The target is competence protein ComK from Macrococcus.

Target sequence: MLIGIVYNIINILTKEKVDMEKYIVNEKTMYIKAYRDGRSVLSEIGEYGRETFIFKKKPLHIIEDSLFFYHASYKARKISTKMIAEIYTKPPIIVQPGTQTYFFPTHSDRSNDMAWINVHYVNRFHAGEYYDTVVEFDDQSQVSFPVTTYTFNTQYLHGIKLEYCVRAKALKQEMYTQEAVHFDKCRANLFEMLAMYALLEKKV

Starting minibinder sequence: NEEIRELIRLLQEESRIADRIHERRLRRFLRIIAALKNDGDTPLEDNERRAQAHFYRFNRFSRRYLRFKRFLKEQIEYWEEQLQ

The predicted pose of the binder on its target:
């Protein structure tokens, strides 16, 4: 079977650039986790298929730098999430629209324990030993985050909801211009949201 | 060039196989969600929890499928460019 051999080869050859003074979130970015170095808060960065590394900015600053690079702001993205998906507390954001960069926070943006996690790389998660959550990412790496699994699940589903609402809004505009069914808001119940999310993913 | 054309054909066949497997998983998932949505005999919260569990399982397979499809597309394009 060619699948396993070819997949392994591409994983070995995949690499990401690291800018010297800024890290810009990209479609390979799986997570940005707070890392304490004495009194400083830095970031442990996980990219798909790459060994983790430390970057000398805290997680929120990396998100802010990345958004600025893409001609946006963190404040604007939070407002957009609140308006589009009606998520008011610890809102997830999209970093670059049209890409797989939907990130949800584990904590409020005032927390030094805050991490940002890409929805599209969460394979599994379970409760850890001390009110933490162990996440297995799509490259089989396992990382602990200092957040309860209940809160993690809530934040993860907020990320799913944001992507669904963004993509449903784009679909509504297409339907509107082609004499399609009109709907005012993203108001699907959980079953409808999960079903539509699954259907929308096959278009990527 | 004949060896390259055969590799491209094998990659295309793997892509079709992956599509069929994914479609079966998607249809099964959608049937399960519909059944949970329409099950009035079980408390809503319980059926919502079950729906989340099924979604997490399906979503894991779906993302692996999508990454594999992207990989196959890139490989086919690469080898097509190598044809003389």
């Amino acid at each position: 079977m060619l699948i396993g051999i070819v997949y392994n080869i591409i994983n070995i050859l995949t690499k990401e650039k690291v800018d010297m003074e800024k890290y810009i979130v990209n479609e390979k970015t799986m997570y940005i986790k707070a890392y304490r170095d004495g009194r400083s808060v830095l970031s442990e960065i996980g990219e798909y298929g790459r060994e983790t590394f430390i970057f000398k900015k805290k997680p929120l600053h990396i998100i802010e730098d990345s958004l600025f690079f893409y001609h946006a702001s963190y404040k604007a993205r939070k407002i957009s999430t609140k308006m589009i998906a009606e998520i008011y507390t610890k809102p997830p954001i999209i970093v670059q629209p049209g890409t797989q960069t939907y990130f949800f926070p584990t904590h409020s943006d005032r927390s030094n324990d805050m991490a940002w996690i890409n929805v599209h790389y969460v394979n599994r998660f379970h409760a850890g030993e001390y009110y933490d959550t162990v996440v297995e990412f799509d490259d089989q790496s396992q990382v602990s985050f200092p957040v309860t699994t209940y809160t993690f699940n809530t934040q993860y589903l907020h990320g799913i909801k944001l992507e669904y609402c963004v993509r449903a809004k784009a679909l509504k505009q297409e339907m509107y211009t082609q004499e399609a069914v009109h709907f005012d808001k993203c108001r699907a119940n959980l079953f409808e949201m999960l079903a539509m999310y699954a259907l929308l993913e096959k278009k990527v | 060039n004949e060896e390259i054309r055969e590799l491209i054909r094998l990659l295309q066949e793997e892509s079709r196989i992956a599509d069929r497997i994914h479609e079966r998983r998607l249809r099964r998932f959608l049937r399960i969600i519909a059944a949970l949505k329409n099950d009035g005999d079980t408390p809503l919260e319980d059926n919502e929890r079950r729906a989340q569990a099924h979604f997490y399982r399906f979503n894991r397979f779906s993302r692996r499928y999508l990454r594999f499809k992207r990989f196959l597309k890139e490989q086919i394009e690469y080898w097509e460019e190598q044809l003389q």

All structures, and all judgements of stronger, weaker or unchanged binding, are computed rather than measured.

The first mutant combines H22->K and Q52->E. In the binder's first helix, H22 grazes target K202; in its second, Q52 hydrogen-bonds to target N153 and rests against L157 and L190. The pair is predicted to help binding, and becomes the running best. K22 has no lasting target contact, while E52 keeps those of the glutamine. A carboxylate of similar shape may accept the hydrogen bond more strongly, but neither substitution can be credited alone.

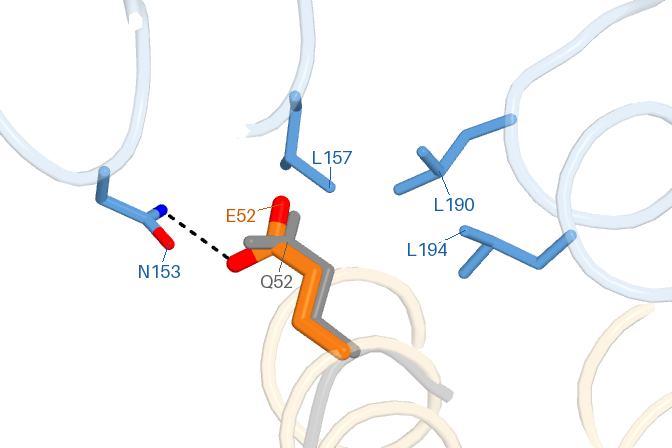
Q52->E beside target N153, L157 and L190, with the old side chain gray, the new one orange and target residues blue. The close-ups each come from a single predicted structure, whose polar contacts are dashed; only those that persist from model to model count as bonds in the text.

F55->V and N59->V alter the binder's second helix, where F55 lies against target I160, L194 and Y197, and N59 hydrogen-bonds to target Y156. The computed verdict is a large loss, with no reliable placement of the binder. Valine probably cannot fill the aromatic ring's space, offers no side-chain hydrogen bond and favors helices poorly, so either substitution could be responsible.

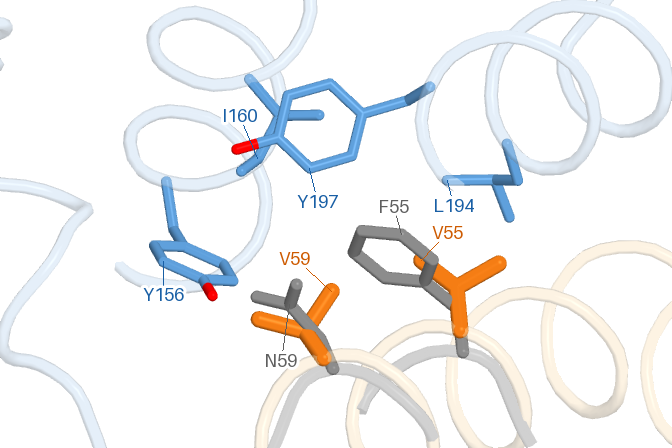
F55->V and N59->V, overlaid on the earlier pose, with target Y156, I160, L194 and Y197.

The next mutant carries E48->Y and R63->I. Binder E48 contacts target L190 and F191, while R63 leans on target H120, hydrogen-bonds to its backbone and forms a salt bridge with D138. The mutant is predicted to be strongly detrimental, and its bound arrangement is uncertain. Isoleucine cannot reproduce the arginine's polar interactions, and tyrosine may also crowd its hydrophobic neighbors.

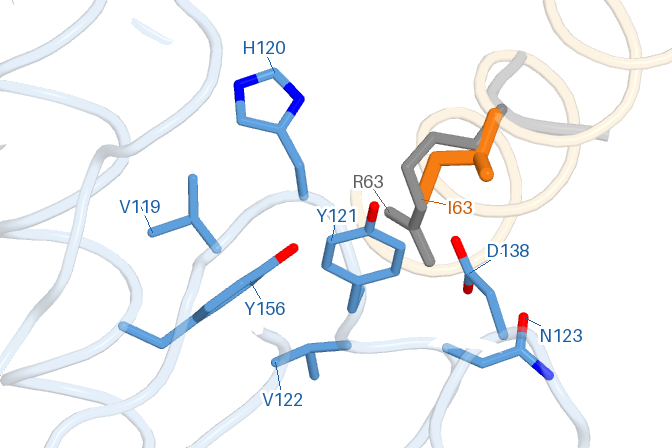
R63->I, overlaid on the earlier pose, near target H120, V122, N123 and D138.

K22->Y and P43->D replace binder residues in the first helix and the connecting loop, neither in sustained contact with the target. The predicted advantage goes to the running best by a wide margin, and the mutant cannot be placed with confidence. The contacts do not explain this, although losing proline might alter the turn between the helices.

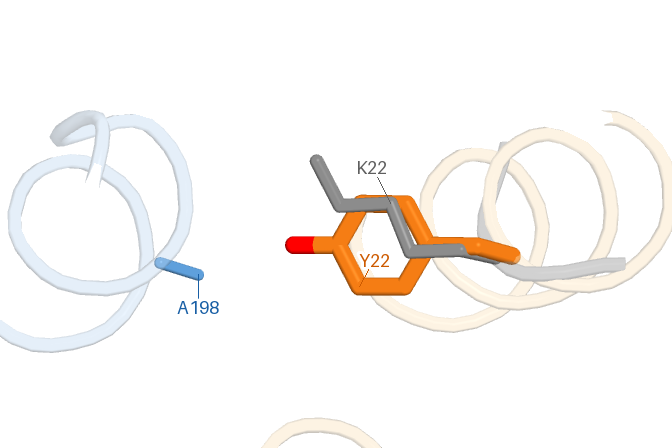
K22->Y, superimposed on the earlier pose, near target A198.

R60->K changes a single binder residue, which lies along target N123 and R124, close to the latter's positive charge. The prediction is a severe impairment, with no dependable binding geometry. Lysine retains the like charge but gives up the flat guanidinium group, which may allow arginine to pack here despite the repulsion.

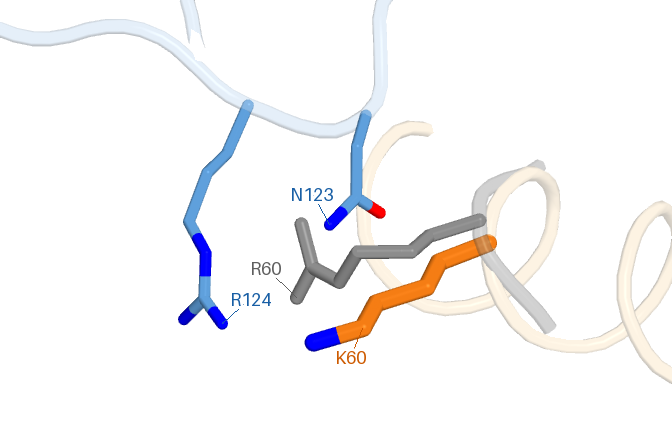
R60->K beside target N123 and R124.

K37->Q replaces a first-helix lysine that contacts target F191 and E192 and forms a salt bridge with the latter. The binder's modelled hold loosens greatly, and its position becomes uncertain. Because glutamine is polar but neutral, this isolated substitution suggests that a positive charge opposite target E192 matters.

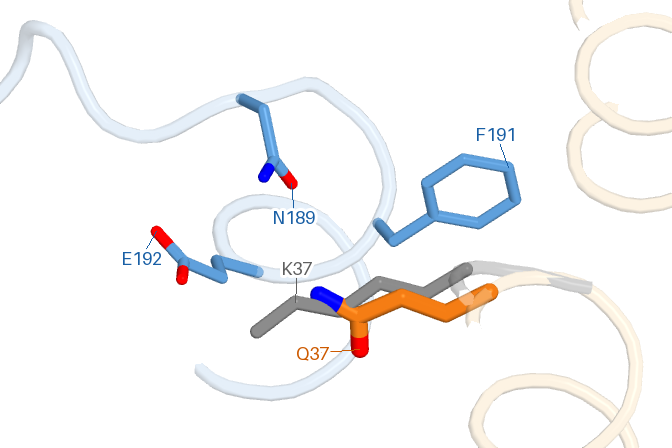
K37->Q with target N189, F191 and E192.

E52->L exchanges the binder glutamate that hydrogen-bonds to target N153 and touches L157 and L190. This is predicted to hurt binding severely, and no trustworthy complex emerges. Leucine might suit the neighboring leucines, but it cannot engage N153, which suggests that hydrophobic contact alone is insufficient here.

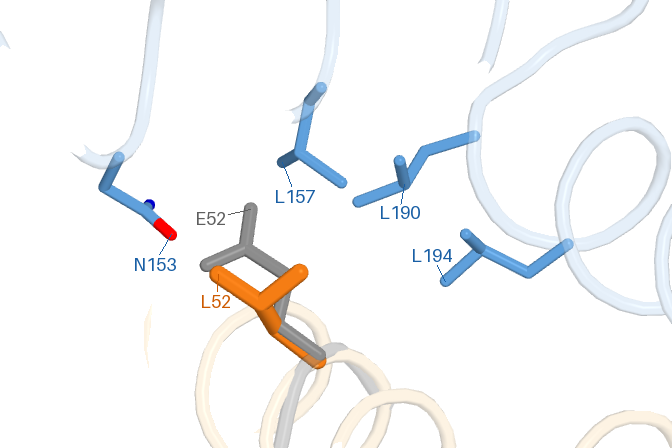
E52->L, overlaid on the earlier pose, among target N153, L157, L190 and L194.

Another mutant pairs L36->F with E52->D. Binder L36 rests on target F191, and E52 reaches target N153, L157 and L190. The calculation returns a large loss and leaves the binding mode unresolved. Aspartate keeps the charge but may be too short for the hydrogen bond, while phenylalanine may be too bulky beside F191; the effects cannot be separated.

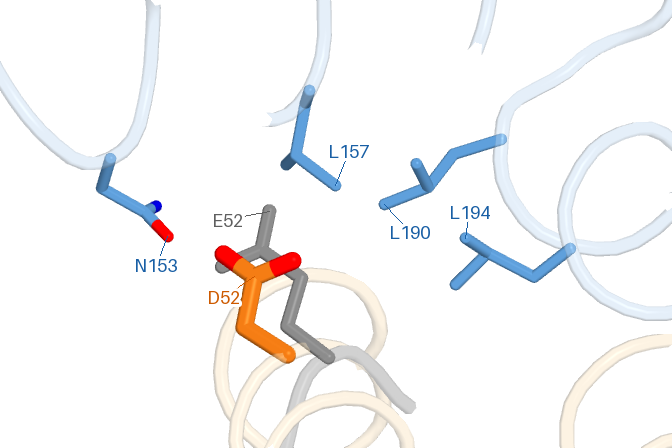
E52->D, superimposed on the earlier pose, with target N153, L157, L190 and L194.

A34->E and T42->G fall in the binder's first helix and loop, at positions without a persistent target partner. The pair is computed to be highly detrimental, yielding no convincing docked structure. No direct contact accounts for the result. Glycine might make the loop too flexible, or glutamate might disturb the local balance of charge.

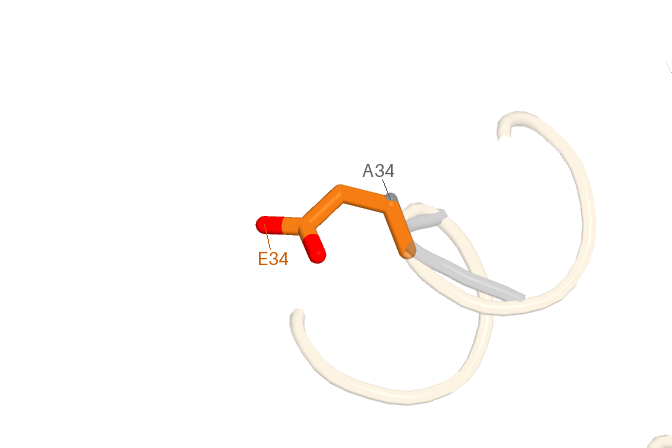
A34->E, overlaid on the earlier pose, with no target residue near enough to be drawn.

N59->M and R63->V replace the binder's hydrogen-bond partner for target Y156 and the arginine that engages target H120 and D138. Predicted binding heavily favors the running best, and the mutant's orientation is uncertain. Both new side chains are nonpolar, so lost polar interactions are a plausible cause, though the share of each is unknown.

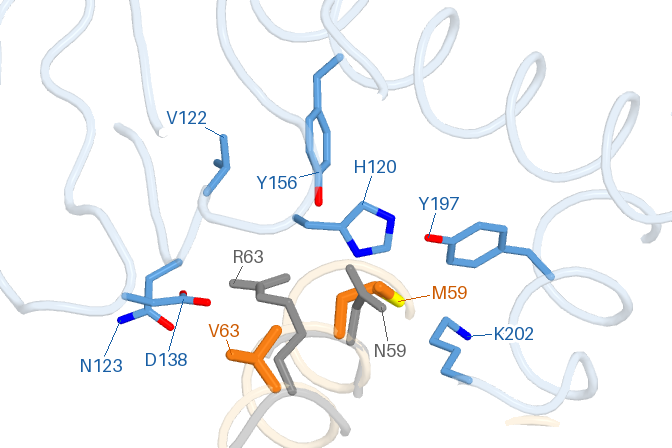
R63->V and N59->M, laid over the earlier pose, near target H120, D138, Y156 and Y197.

L26->M accompanies R60->N in the following mutant. Binder L26 touches target A198, and R60 lies against target N123 and R124. The expected effect is a major impairment. M26 still meets A198, N60 hydrogen-bonds to N123 but no longer contacts R124, and binder R63 gains packing against target D138. A new hydrogen bond and relief of a like-charge pairing thus need not improve a design. Together with the lysine result, this suggests that arginine's long, flat-ended shape is useful at position 60, although methionine may contribute to the loss.

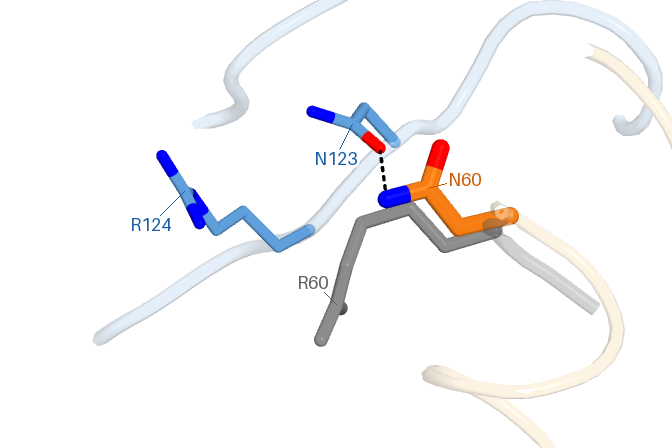
R60->N beside target N123 and R124.

F29->W and R70->W introduce tryptophans where binder F29 contacts target L194 and A198, and binder R70 contacts the target's terminal V204. The predicted hold weakens sharply, with no well-defined complex. The larger indole may not fit against the target helix at position 29, but an effect at position 70 cannot be excluded.

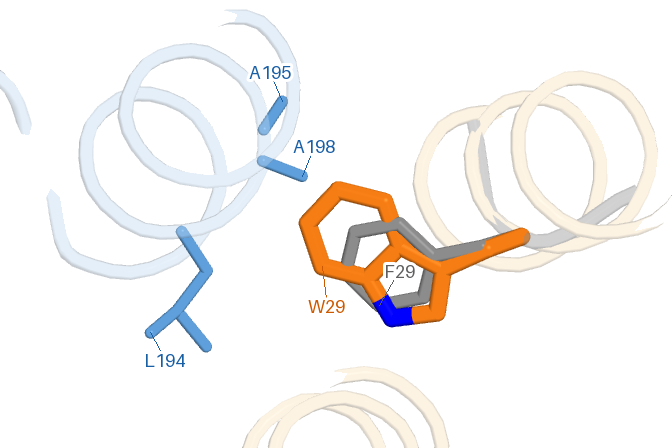
F29->W, overlaid on the earlier pose, against target L194, A195 and A198.

S62->R lengthens a second-helix residue that makes no consistent target contact. The substitution is predicted to help binding and joins K22 and E52 in the running best. R62 sits near target R167, a like-charge pairing that does not itself explain the gain. Meanwhile, binder R63 exchanges its hydrogen bond to the backbone of target H120 for one to N123. The benefit may come from this rearrangement, or perhaps from attraction to nearby target E201, although no salt bridge to it is modelled.

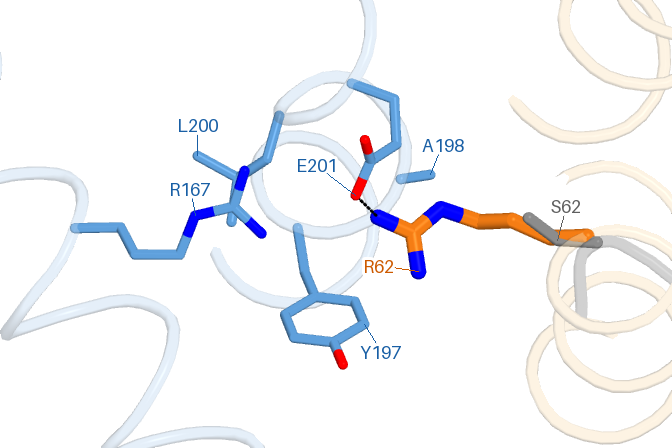
S62->R near target R167, Y197, A198, L200 and E201.

L30->G and K37->I both alter the binder's first helix, where L30 contacts target A195 and L199, and K37 lies over target F191 and pairs with E192. The computed verdict is a heavy loss, without a credible bound position. Glycine removes a packing side chain and may weaken the helix, while isoleucine, like glutamine before it, cannot supply the salt bridge.

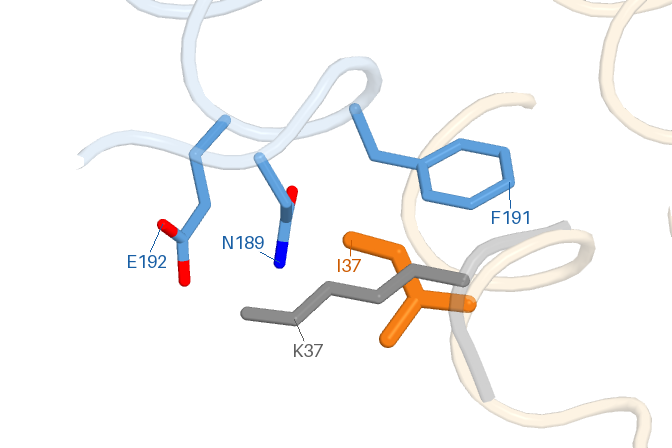
K37->I, superimposed on the earlier pose, with target N189, F191 and E192.

E52->Q restores the starting residue, now alongside N59->H. Binder E52 contacts target N153, L157 and L190, whereas N59 only brushes target Y156 and Y197 in the running best. The combination is predicted to be very detrimental. Q52 keeps the glutamate's contacts, H59 settles against Y197, and binder R62 is no longer close to target R167. Histidine may disturb the arrangement around R62, and the reversion may surrender a benefit of the negative charge, but the contacts do not distinguish these explanations.

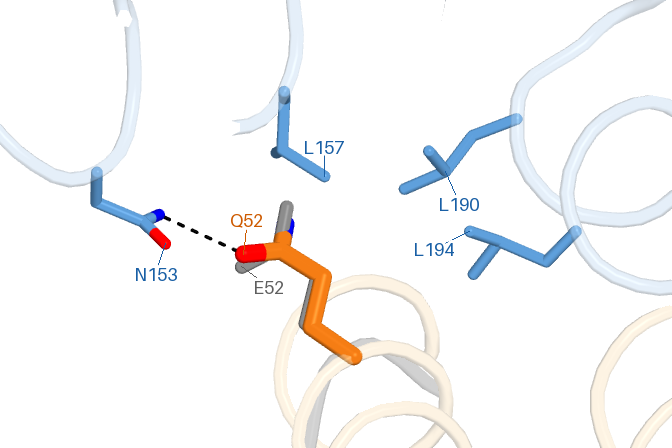
E52->Q among target N153, L157, L190 and L194.

I33->L is tested with E52->R. Binder I33 rests on target F191, while E52 bonds to target N153 beside L157 and L190. The running best has a large predicted advantage. L33 shifts from F191 to target L194 and A195, R52 retains only L157, and binder Y56 loses its contact with L157. Arginine probably fits the glutamate's site poorly, and the changed branching at position 33 may leave F191 less well enclosed.

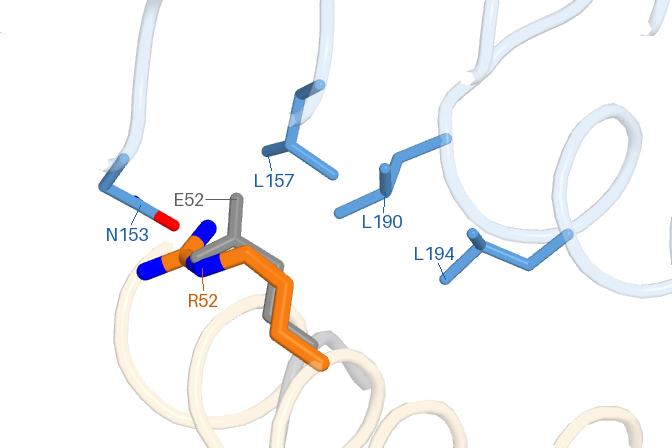
E52->R with target N153, L157, L190 and L194.

E23->L and F29->W modify the binder's first helix. E23 has no stable target contact, and F29 sits against target L194 and A198. A severe impairment is predicted, and the binder's placement is unreliable. Tryptophan at position 29 has now fared badly with different accompanying substitutions, which strengthens the suspicion of crowding without isolating it.

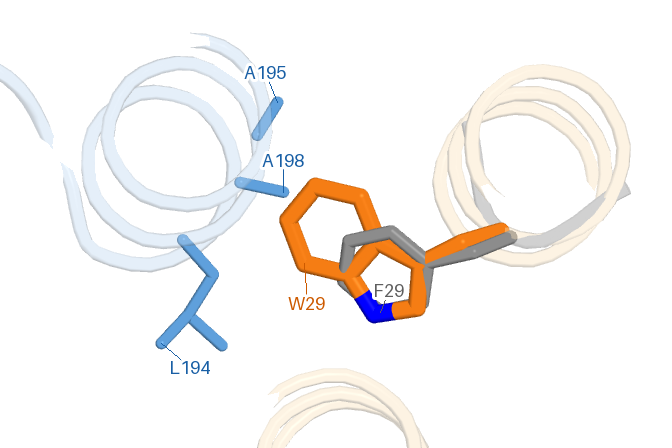
F29->W, laid over the earlier pose, beside target L194, A195 and A198.

L44->I changes a residue at the start of the binder's second helix that touches target F191. The modelled hold is essentially unchanged, and the running best keeps leucine. I44 also contacts F191, suggesting that this position tolerates different branching in a hydrophobic side chain of the same size.

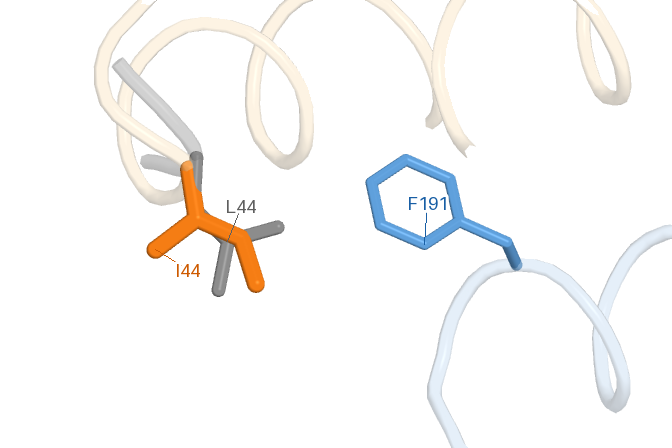
L44->I beside target F191.

The best design overall carries H22->K, Q52->E and S62->R. It is predicted to bind far better than the starting design, and its interface is modelled with confidence.

Final sequence: NEEIRELIRLLQEESRIADRIKERRLRRFLRIIAALKNDGDTPLEDNERRAEAHFYRFNRFRRRYLRFKRFLKEQIEYWEEQLQ

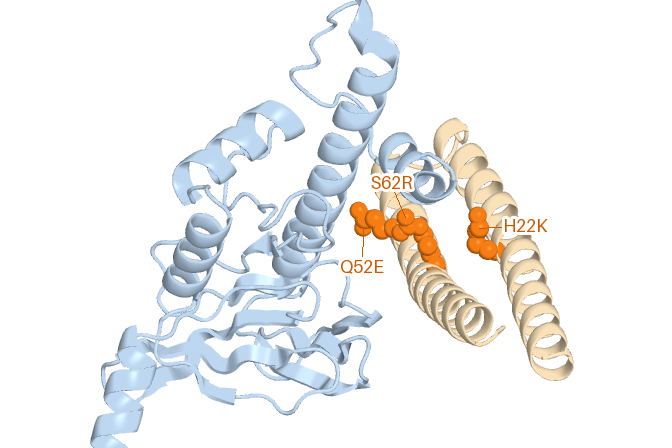
The final complex, with the target pale blue, the binder pale orange and side chains that differ from the start as orange spheres.

The predictions favor a binder that covers the target's helical surface from L190 to L199 with closely fitted, largely hydrophobic side chains. Binder I33, L36, K37, L44, N47, E48 and A51 surround target F191, while binder L26, F29, L30 and F58 cover the stretch containing target L194, A195, A198 and L199. Aromatic residues extend this surface, with binder F55 against target I160, L194 and Y197, and binder Y56 against target F125, Y156 and L157 and hydrogen-bonded to N153. Most of these roles are inferred from the modelled structure rather than from isolated substitutions.

Among the polar positions, single substitutions favor lysine at binder position 37 opposite target E192, glutamate at 52 opposite target N153, arginine at 60 along target N123 and R124, and arginine at 62. Binder R63 and R67 add salt bridges to target D138. The predictions disfavor neutralizing position 37, making 52 hydrophobic and treating lysine as equivalent to arginine at 60. With less certainty, because the substitutions come in pairs, they also argue against tryptophan at 29, small residues at 30 or 55, nonpolar residues at 59 or 63, and changes to the loop. The swap of leucine for isoleucine at 44 appears tolerated, but elsewhere the favored side chain seems to need a suitable length and shape as well as a suitable charge.